# Mutating a nanobody against a LAGLIDADG homing endonuclease

The target was a bacterial homing endonuclease LAGLIDADG domain-containing protein.

Target sequence: MVKMCSVRKISRKGLKSTEVGYFLAGFVEGEGSFNVSLHRKDDYKLGWQVVLSFNVSQKDRTILDMLKDKLKCGIIKTRRRDDLHSFDVTKAADIVEKVIPYFSKYPVMSRSKVVNFEIFCSIAELV

Starting nanobody, numbered sequentially: EVQLVESGGGLVQAGGSLRLSCVASGIIIRIRNLAWYRQPPGNERDWVATIVSSFPNYADSVKGRFTVSRDNAKNTLYLQMNSLEPEDTATYYCWDQRDGIWGQGTLVTVSS

Predicted complex (target, then binder):
């Protein structure tokens, strides 16, 4: 089990980039979402737009800040009513160039999450 | 039942090339996330390359020298290995992420 590096003042060895990668993959396995949505477009020629996003929500920013640092993309929003934080990646270029490569190197493992990621990647190829 | 069978390993001199194949049965590989891993003698299994849809991704140590690809008609994953170095010596395994299935491995030995 990876020890918490909380506040970075706890006397522990720093984690290797690969250790952080697998930790974040495990975290995303439980708490992350690879989303594919259809949004109605009133543009008469398209009708529907496919929207991809990667999202993680937490009350504590610590792991969301790690995701943003390692992915080099995305934004963190805070919901005003209860201070829930979300890390969101919605730009298709960031999904293709940052999110998908990272979680190809550090894969999720459960069948349902893997199928979700496979669909996510297949749709990303088309947009 | 998913099966992955690797082939194409062998002895090669440094600077040489090999192409590994992983023939899949029981699945259609077109939509699968597939990867190559390798296990050097006496070491743990290391990630080499993944192909996700049409997006290849590589470990830094092999980038520019190795190319992962798939042929959907033959249901086969490939690893083209160029400019081989002695540290590339390992048993190479094909992995299907969805079912967590490994092939039996194919040995690559790179001599100096």
């Amino acid at each position: 089990m990876v020890k918490m590096c909380s506040v970075r003042k706890i006397s522990r060895k720093g984690l290797k980039s690969t250790e952080v990668g697998y930790f974040l993959a495990g975290f995303v396995e439980g708490e992350g979402s690879f989303n594919v949505s259809l949004h109605r477009k009133d543009d008469y020629k398209l009708g529907w737009q496919v929207v991809l996003s990667f999202n993680v929500s937490q009350k504590d920013r610590t792991i969301l800040d790690m995701l943003k640092d390692k992915l080099k993309c995305g934004i963190i929003k805070t919901r005003r009513r209860d201070d829930l934080h979300s890390f969101d990646v919605t730009k298709a270029a960031d999904i293709v160039e940052k999110v998908i490569p990272y979680f190809s190197k550090y894969p999720v493992m459960s069948r349902s999450k893997v199928v979700n990621f496979e669909i996510f990647c297949s749709i990303a190829e088309l947009v | 039942e998913v099966q992955l069978v690797e082939s194409g390993g062998g002895l090669v001199q440094a600077g040489g090339s090999l192409r590994l194949s992983c023939v899949a049965s029981g699945i259609i590989i077109r939509i699968r996330n597939l990867a190559w891993y390798r296990q050097p003698p006496g070491n743990e299994r290391d990630w080499v390359a993944t192909i996700v849809s049409s997006f290849p991704n590589y470990a830094d140590s092999v980038k520019g020298r190795f190319t992962v690809s798939r042929d959907n008609a033959k249901n086969t994953l490939y690893l083209q290995m160029n400019s081989l170095e002695p540290e590339d010596t390992a048993t190479y395994y094909c992995w299907d992420q969805r079912d967590g299935i490994w092939g039996q491995g194919t040995l690559v030995t790179v001599s100096s």

All structures and outcomes here came from computation, and none was measured.

## Design 1: V52Y and Q97W

Modelled with the target, the V52Y/Q97W variant seemed a much weaker binder than the starting nanobody, which remained the reference (the best design so far). In CDR2, Y52 kept valine's contact with target C121 and also reached S104, but binder T50 and N57 lost contacts with that serine, suggesting crowding. In CDR3, W97 added packing against target M109 but gave up glutamine's hydrogen bond to the V108 backbone. Either mutation could have been responsible.

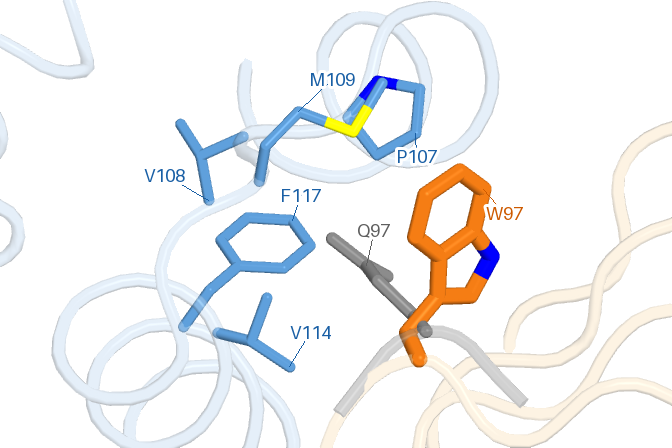
Q97W, with the old side chain gray, the new one orange, and target P107, V108, M109, V114 and F117 blue. Dashes in these pictures mark polar contacts in a single prediction; the description keeps to bonds found in a majority of the models.

## Design 2: I31G and G100Q

I31G with G100Q improved predicted target engagement, making this the new reference. Binder position 31 in CDR1 only grazed target E118, before and after. In CDR3, G100 had no consistent partner, whereas Q100 hydrogen-bonded to the backbone of target M109. That bond was a plausible source of the gain, although neither mutation was tested alone.

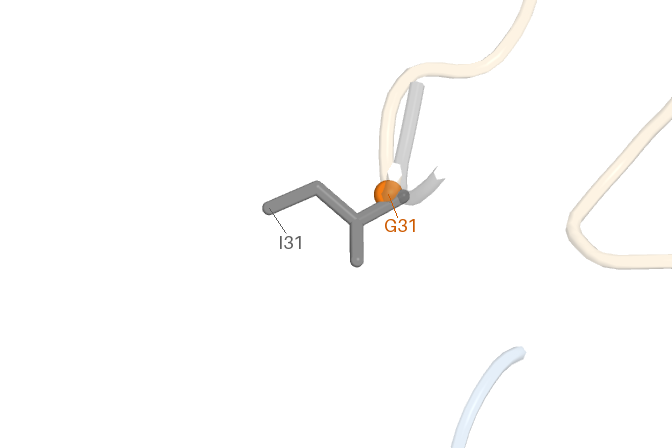
I31G, with no target residue near enough to be drawn.

## Design 3: S53G and Q97R

When S53G and Q97R went into the binder, predicted affinity fell, so neither was kept. In CDR2, G53 lacked the hydroxyl that had bonded to target E125. R97 still lay against target P107 and V114 but lost the bond to the V108 backbone. Giving up these polar contacts may have outweighed the extra packing gained by binder V52.

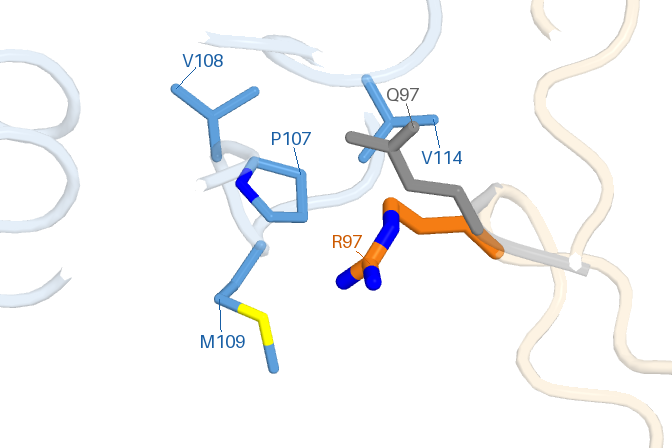
Q97R beside target P107, V108, M109 and V114.

## Design 4: F55K and D99Q

With F55K and D99Q, the modelled hold on the target loosened, and the reference stood. F55 in CDR2 had rested on target V96, A124 and E125, while lysine found no lasting contact, probably because a charged side chain suited that partly hydrophobic patch poorly. In CDR3, Q99 replaced aspartate's salt bridge to target R111 with a hydrogen bond.

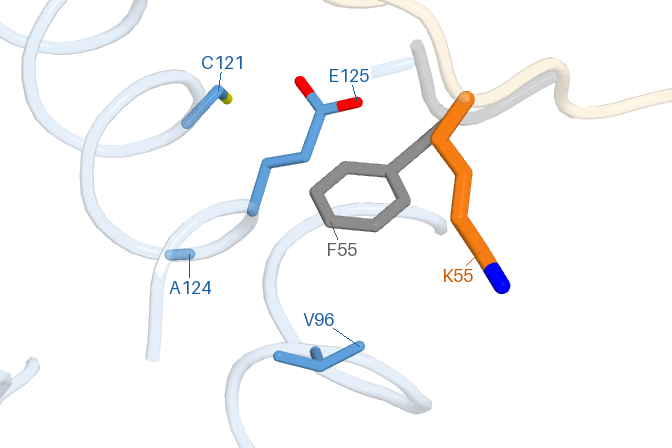
F55K with target V96, C121, A124 and E125.

## Design 5: V52I, S53A and Q97A

The variant carrying V52I, S53A and Q97A looked like a stronger binder in the model and became the reference. With one more carbon, I52 extended from target C121 to F117 and E118. A53 exchanged serine's hydrogen bond for packing against target C121 and E125. A97 kept only target V114, losing P107 and the V108 backbone bond. A closer nonpolar fit of CDR2 against the target helix may have paid for the lost bonds, but the credit belonged to the set.

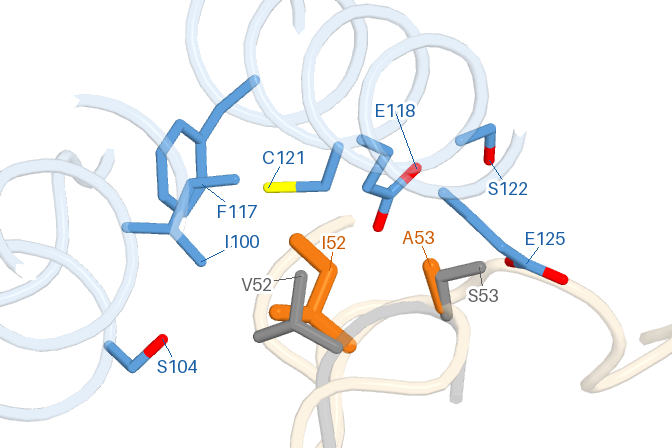
V52I and S53A near target F117, E118, C121 and E125.

## Design 6: R32G and A53S

R32G plus A53S reduced computed engagement, and the pair was dropped. Glycine removed a CDR1 positive charge near target R111 and only brushed E118, while S53 regained its hydrogen bond to target E125. Both changes sounded favorable, so the contacts explained little, although binder R98 did lose its packing against target V114.

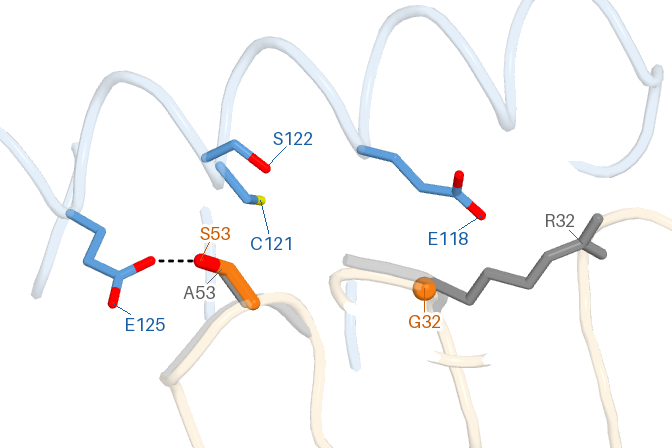
A53S and R32G with target E118, C121, S122 and E125.

## Design 7: N33Y, I52F and R98W

Putting N33Y, I52F and R98W into the binder sent predicted affinity sharply down, leaving the reference in place. Previously, N33 in CDR1 had contacted target E118, I52 had sat against F117, E118 and C121, and R98 in CDR3 had formed a salt bridge with E118. The mutant could not be placed reliably on the target, so its contacts were unknown. Too much aromatic bulk was one possible cause.

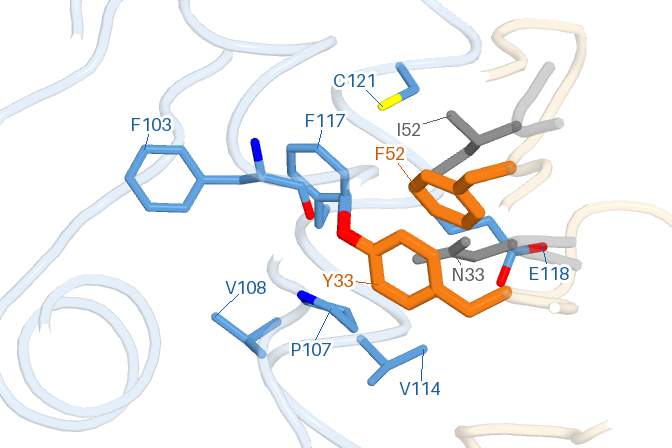
I52F and N33Y with target F103, P107, F117, E118 and C121.

## Design 8: I52W and F55L

With I52W and F55L, the predicted grip slackened greatly, and both were discarded. W52 touched target I100 and C121 but left F117 and E118. L55 merely skimmed target E125, where phenylalanine had also covered V96, I100, C121 and A124. The loop seemed to have too much volume at one position and too little reach at the other.

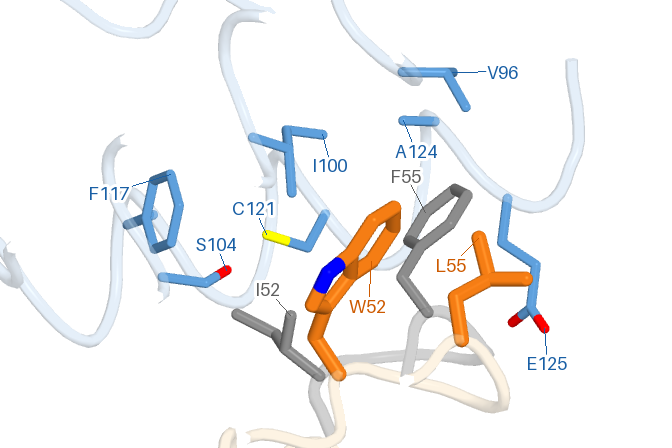
I52W and F55L among target V96, I100, F117, C121, A124 and E125.

## Design 9: A53S and F55E

In the modelled complex, the A53S/F55E variant appeared to bind more weakly and was not carried forward. S53 again bonded to target E125 but lost alanine's contact with C121. E55 met target E125 through packing and a backbone hydrogen bond, yet brought a negative charge close to it and abandoned the hydrophobic contacts. Repulsion and lost burial both probably contributed.

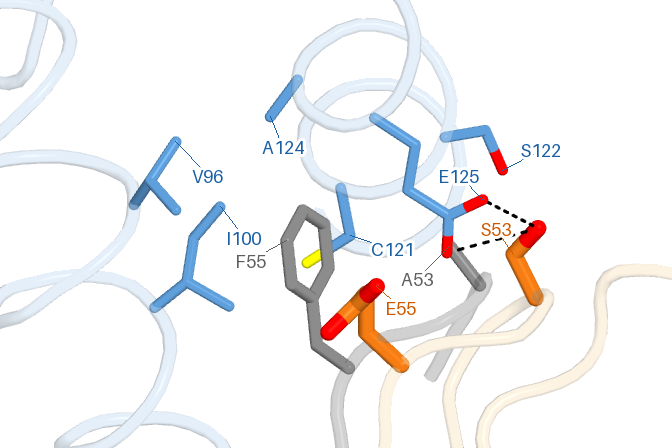
F55E and A53S near target V96, I100, C121, A124 and E125.

## Design 10: N33Y and D99G

After N33Y and D99G, predicted engagement was comparable to that of the reference, which was retained. Y33 preserved asparagine's contacts with target E118, added packing against F103, S104, P107 and F117, and hydrogen-bonded to the F103 and S104 backbones. G99 lost the salt bridge to target R111. A gain may have cancelled a loss, or neither mattered much.

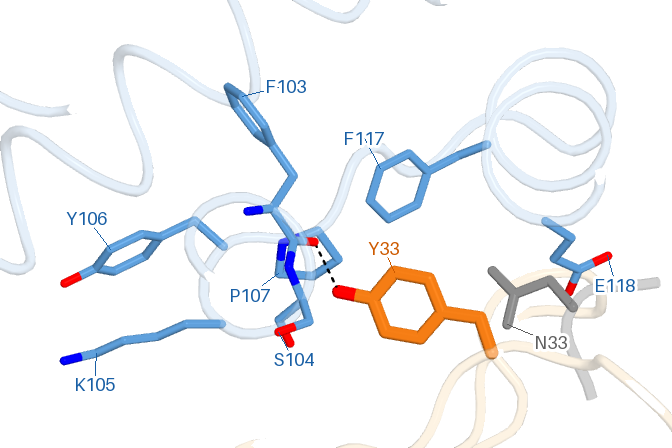
N33Y with target F103, S104, P107, F117 and E118.

## Design 11: A53H and S54H

When A53H and S54H entered CDR2, expected affinity dropped, and the reference stayed. H53 kept target C121, exchanged E125 for S122, and bonded to the E118 backbone. H54, like serine, touched and hydrogen-bonded to target E125. However, binder F55 came away from target V96 and I100, suggesting that the larger neighbors displaced its ring.

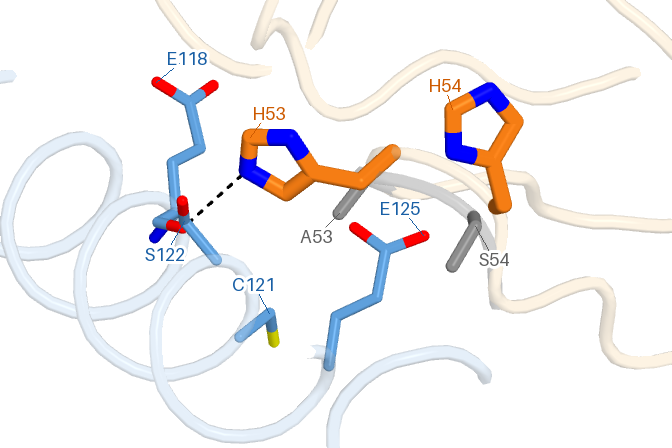
A53H and S54H by target E118, C121, S122 and E125, with the old binder laid onto the new pose.

## Design 12: A53N, R98G and Q100E

With A53N, R98G and Q100E, the computed hold became far looser, so none was adopted. N53 gained hydrogen bonds to target S122 and the C121 backbone. G98, however, gave up arginine's salt bridge to target E118 and nearly all its packing along R111, V114 and V115, while E100 lost the bond to the target M109 backbone. Removing the arginine looked the most costly, though it was not isolated.

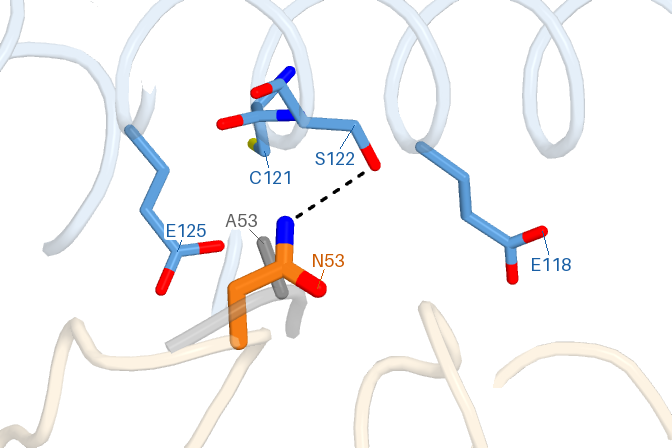
A53N beside target E118, C121, S122 and E125.

## Design 13: N33Q, I52V and A97P

The N33Q/I52V/A97P variant seemed about as strong a binder in the model, and the reference did not change. Q33 kept the contacts with target E118 and added F117. V52 reached the same target residues as isoleucine, and P97 leaned on target V114 as alanine had. These modest changes in size apparently preserved the fit.

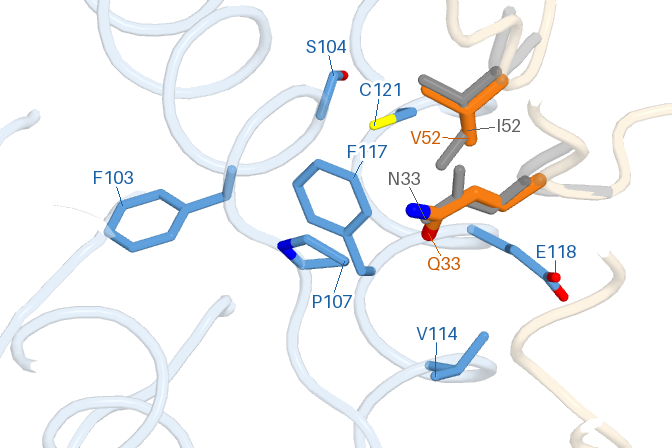
I52V and N33Q with target S104, P107, F117, E118 and C121.

## Design 14: A97Q and Q100R

The predicted effect of A97Q and Q100R was reduced engagement, and both were set aside. Q97 recovered its original contacts with target P107 and the V108 backbone, but R100 lost glutamine's bond to target M109. Binder N33 also shifted from target E118 to S104. The restored contacts apparently could not make up for these changes.

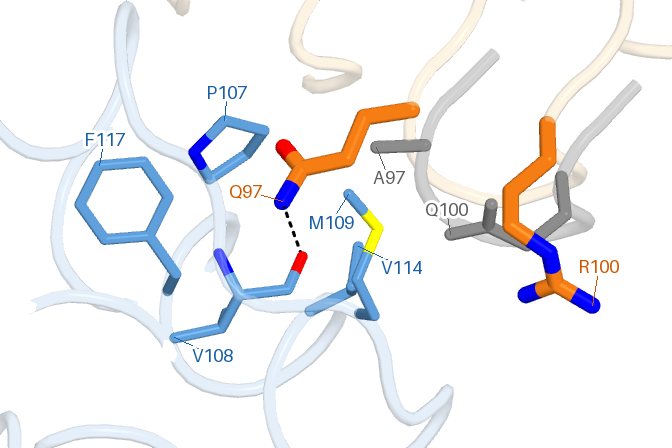
A97Q and Q100R near target P107, V108, M109 and V114.

## Design 15: N33Y and I52W

Once N33Y and I52W were in the binder, predicted affinity fell steeply, and the reference was kept. Y33 made many of the contacts seen in design 10. W52 lost isoleucine's contact with target E118, while binder A53 came off target C121 and binder N57 off target S104. Since Y33 had been tolerated earlier, crowding by tryptophan was the likelier cause.

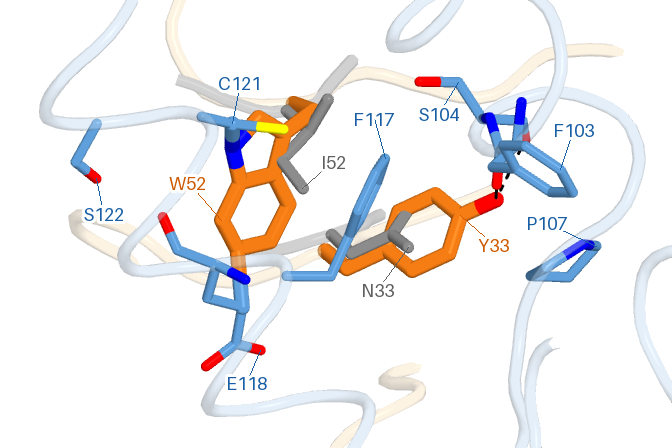
N33Y and I52W among target F103, S104, P107, F117, E118 and C121.

## Design 16: A97F and Q100E

With A97F and Q100E, the modelled grip weakened, so neither was retained. F97 added target P107 to alanine's contact with V114, but E100 hardly reached target M109. Unlike glutamine, a charged glutamate side chain cannot donate a hydrogen bond, which may explain the missing backbone bond.

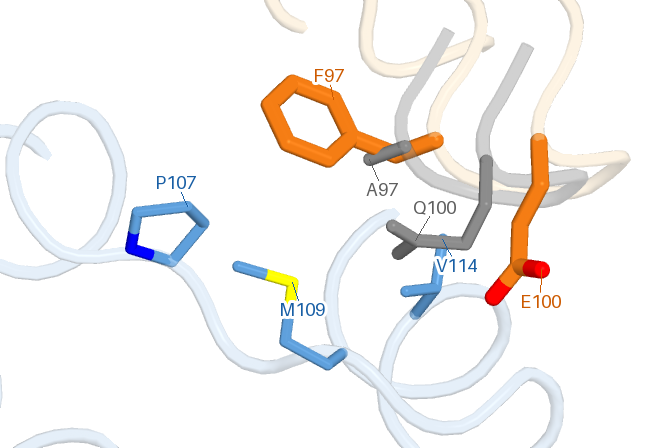
A97F and Q100E with target P107, M109 and V114.

## The best design and what the target wanted

Design 5 was the best overall and was predicted to bind better than the start. It carried I31G, V52I, S53A, Q97A and G100Q.

Final sequence: EVQLVESGGGLVQAGGSLRLSCVASGIIIRGRNLAWYRQPPGNERDWVATIIASFPNYADSVKGRFTVSRDNAKNTLYLQMNSLEPEDTATYYCWDARDQIWGQGTLVTVSS

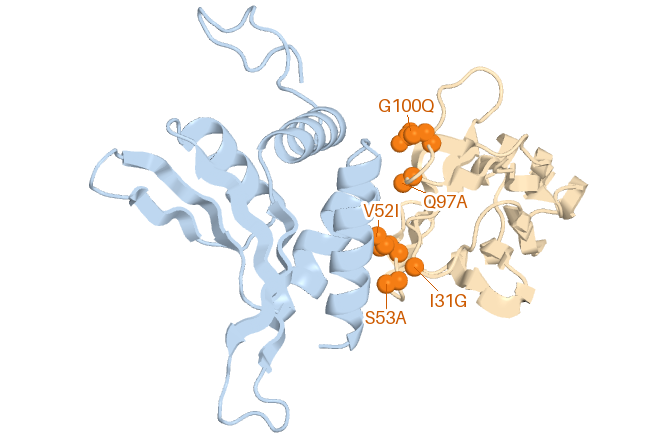
The whole final complex, with the target pale blue, the binder pale orange, and side chains that differ from the start as orange spheres.

Mutations always came in groups, so preferences at single positions were inferences. In CDR2, the predictions favored a snug nonpolar surface against the target helix around C121: isoleucine or valine at binder position 52, alanine at 53, and phenylalanine at 55 to cover target V96, I100 and A124.

In CDR3, they favored compact alanine or proline at 97, arginine at 98 to pair with target E118, and glutamine at 100 to bond to the target M109 backbone. Binder position 33 accepted asparagine, glutamine or tyrosine, and the salt bridge from binder D99 was dispensable, at least alongside N33Y. Binder W47, T50, N57 and W95 also contributed contacts but were never varied.

Above all, the predictions argued against an aromatic residue at binder position 52, since every design containing one fared far worse. They also disfavored designs that replaced the binder's F55, R98 or Q100, or put bulky side chains at 53 or 97, even when new contacts appeared.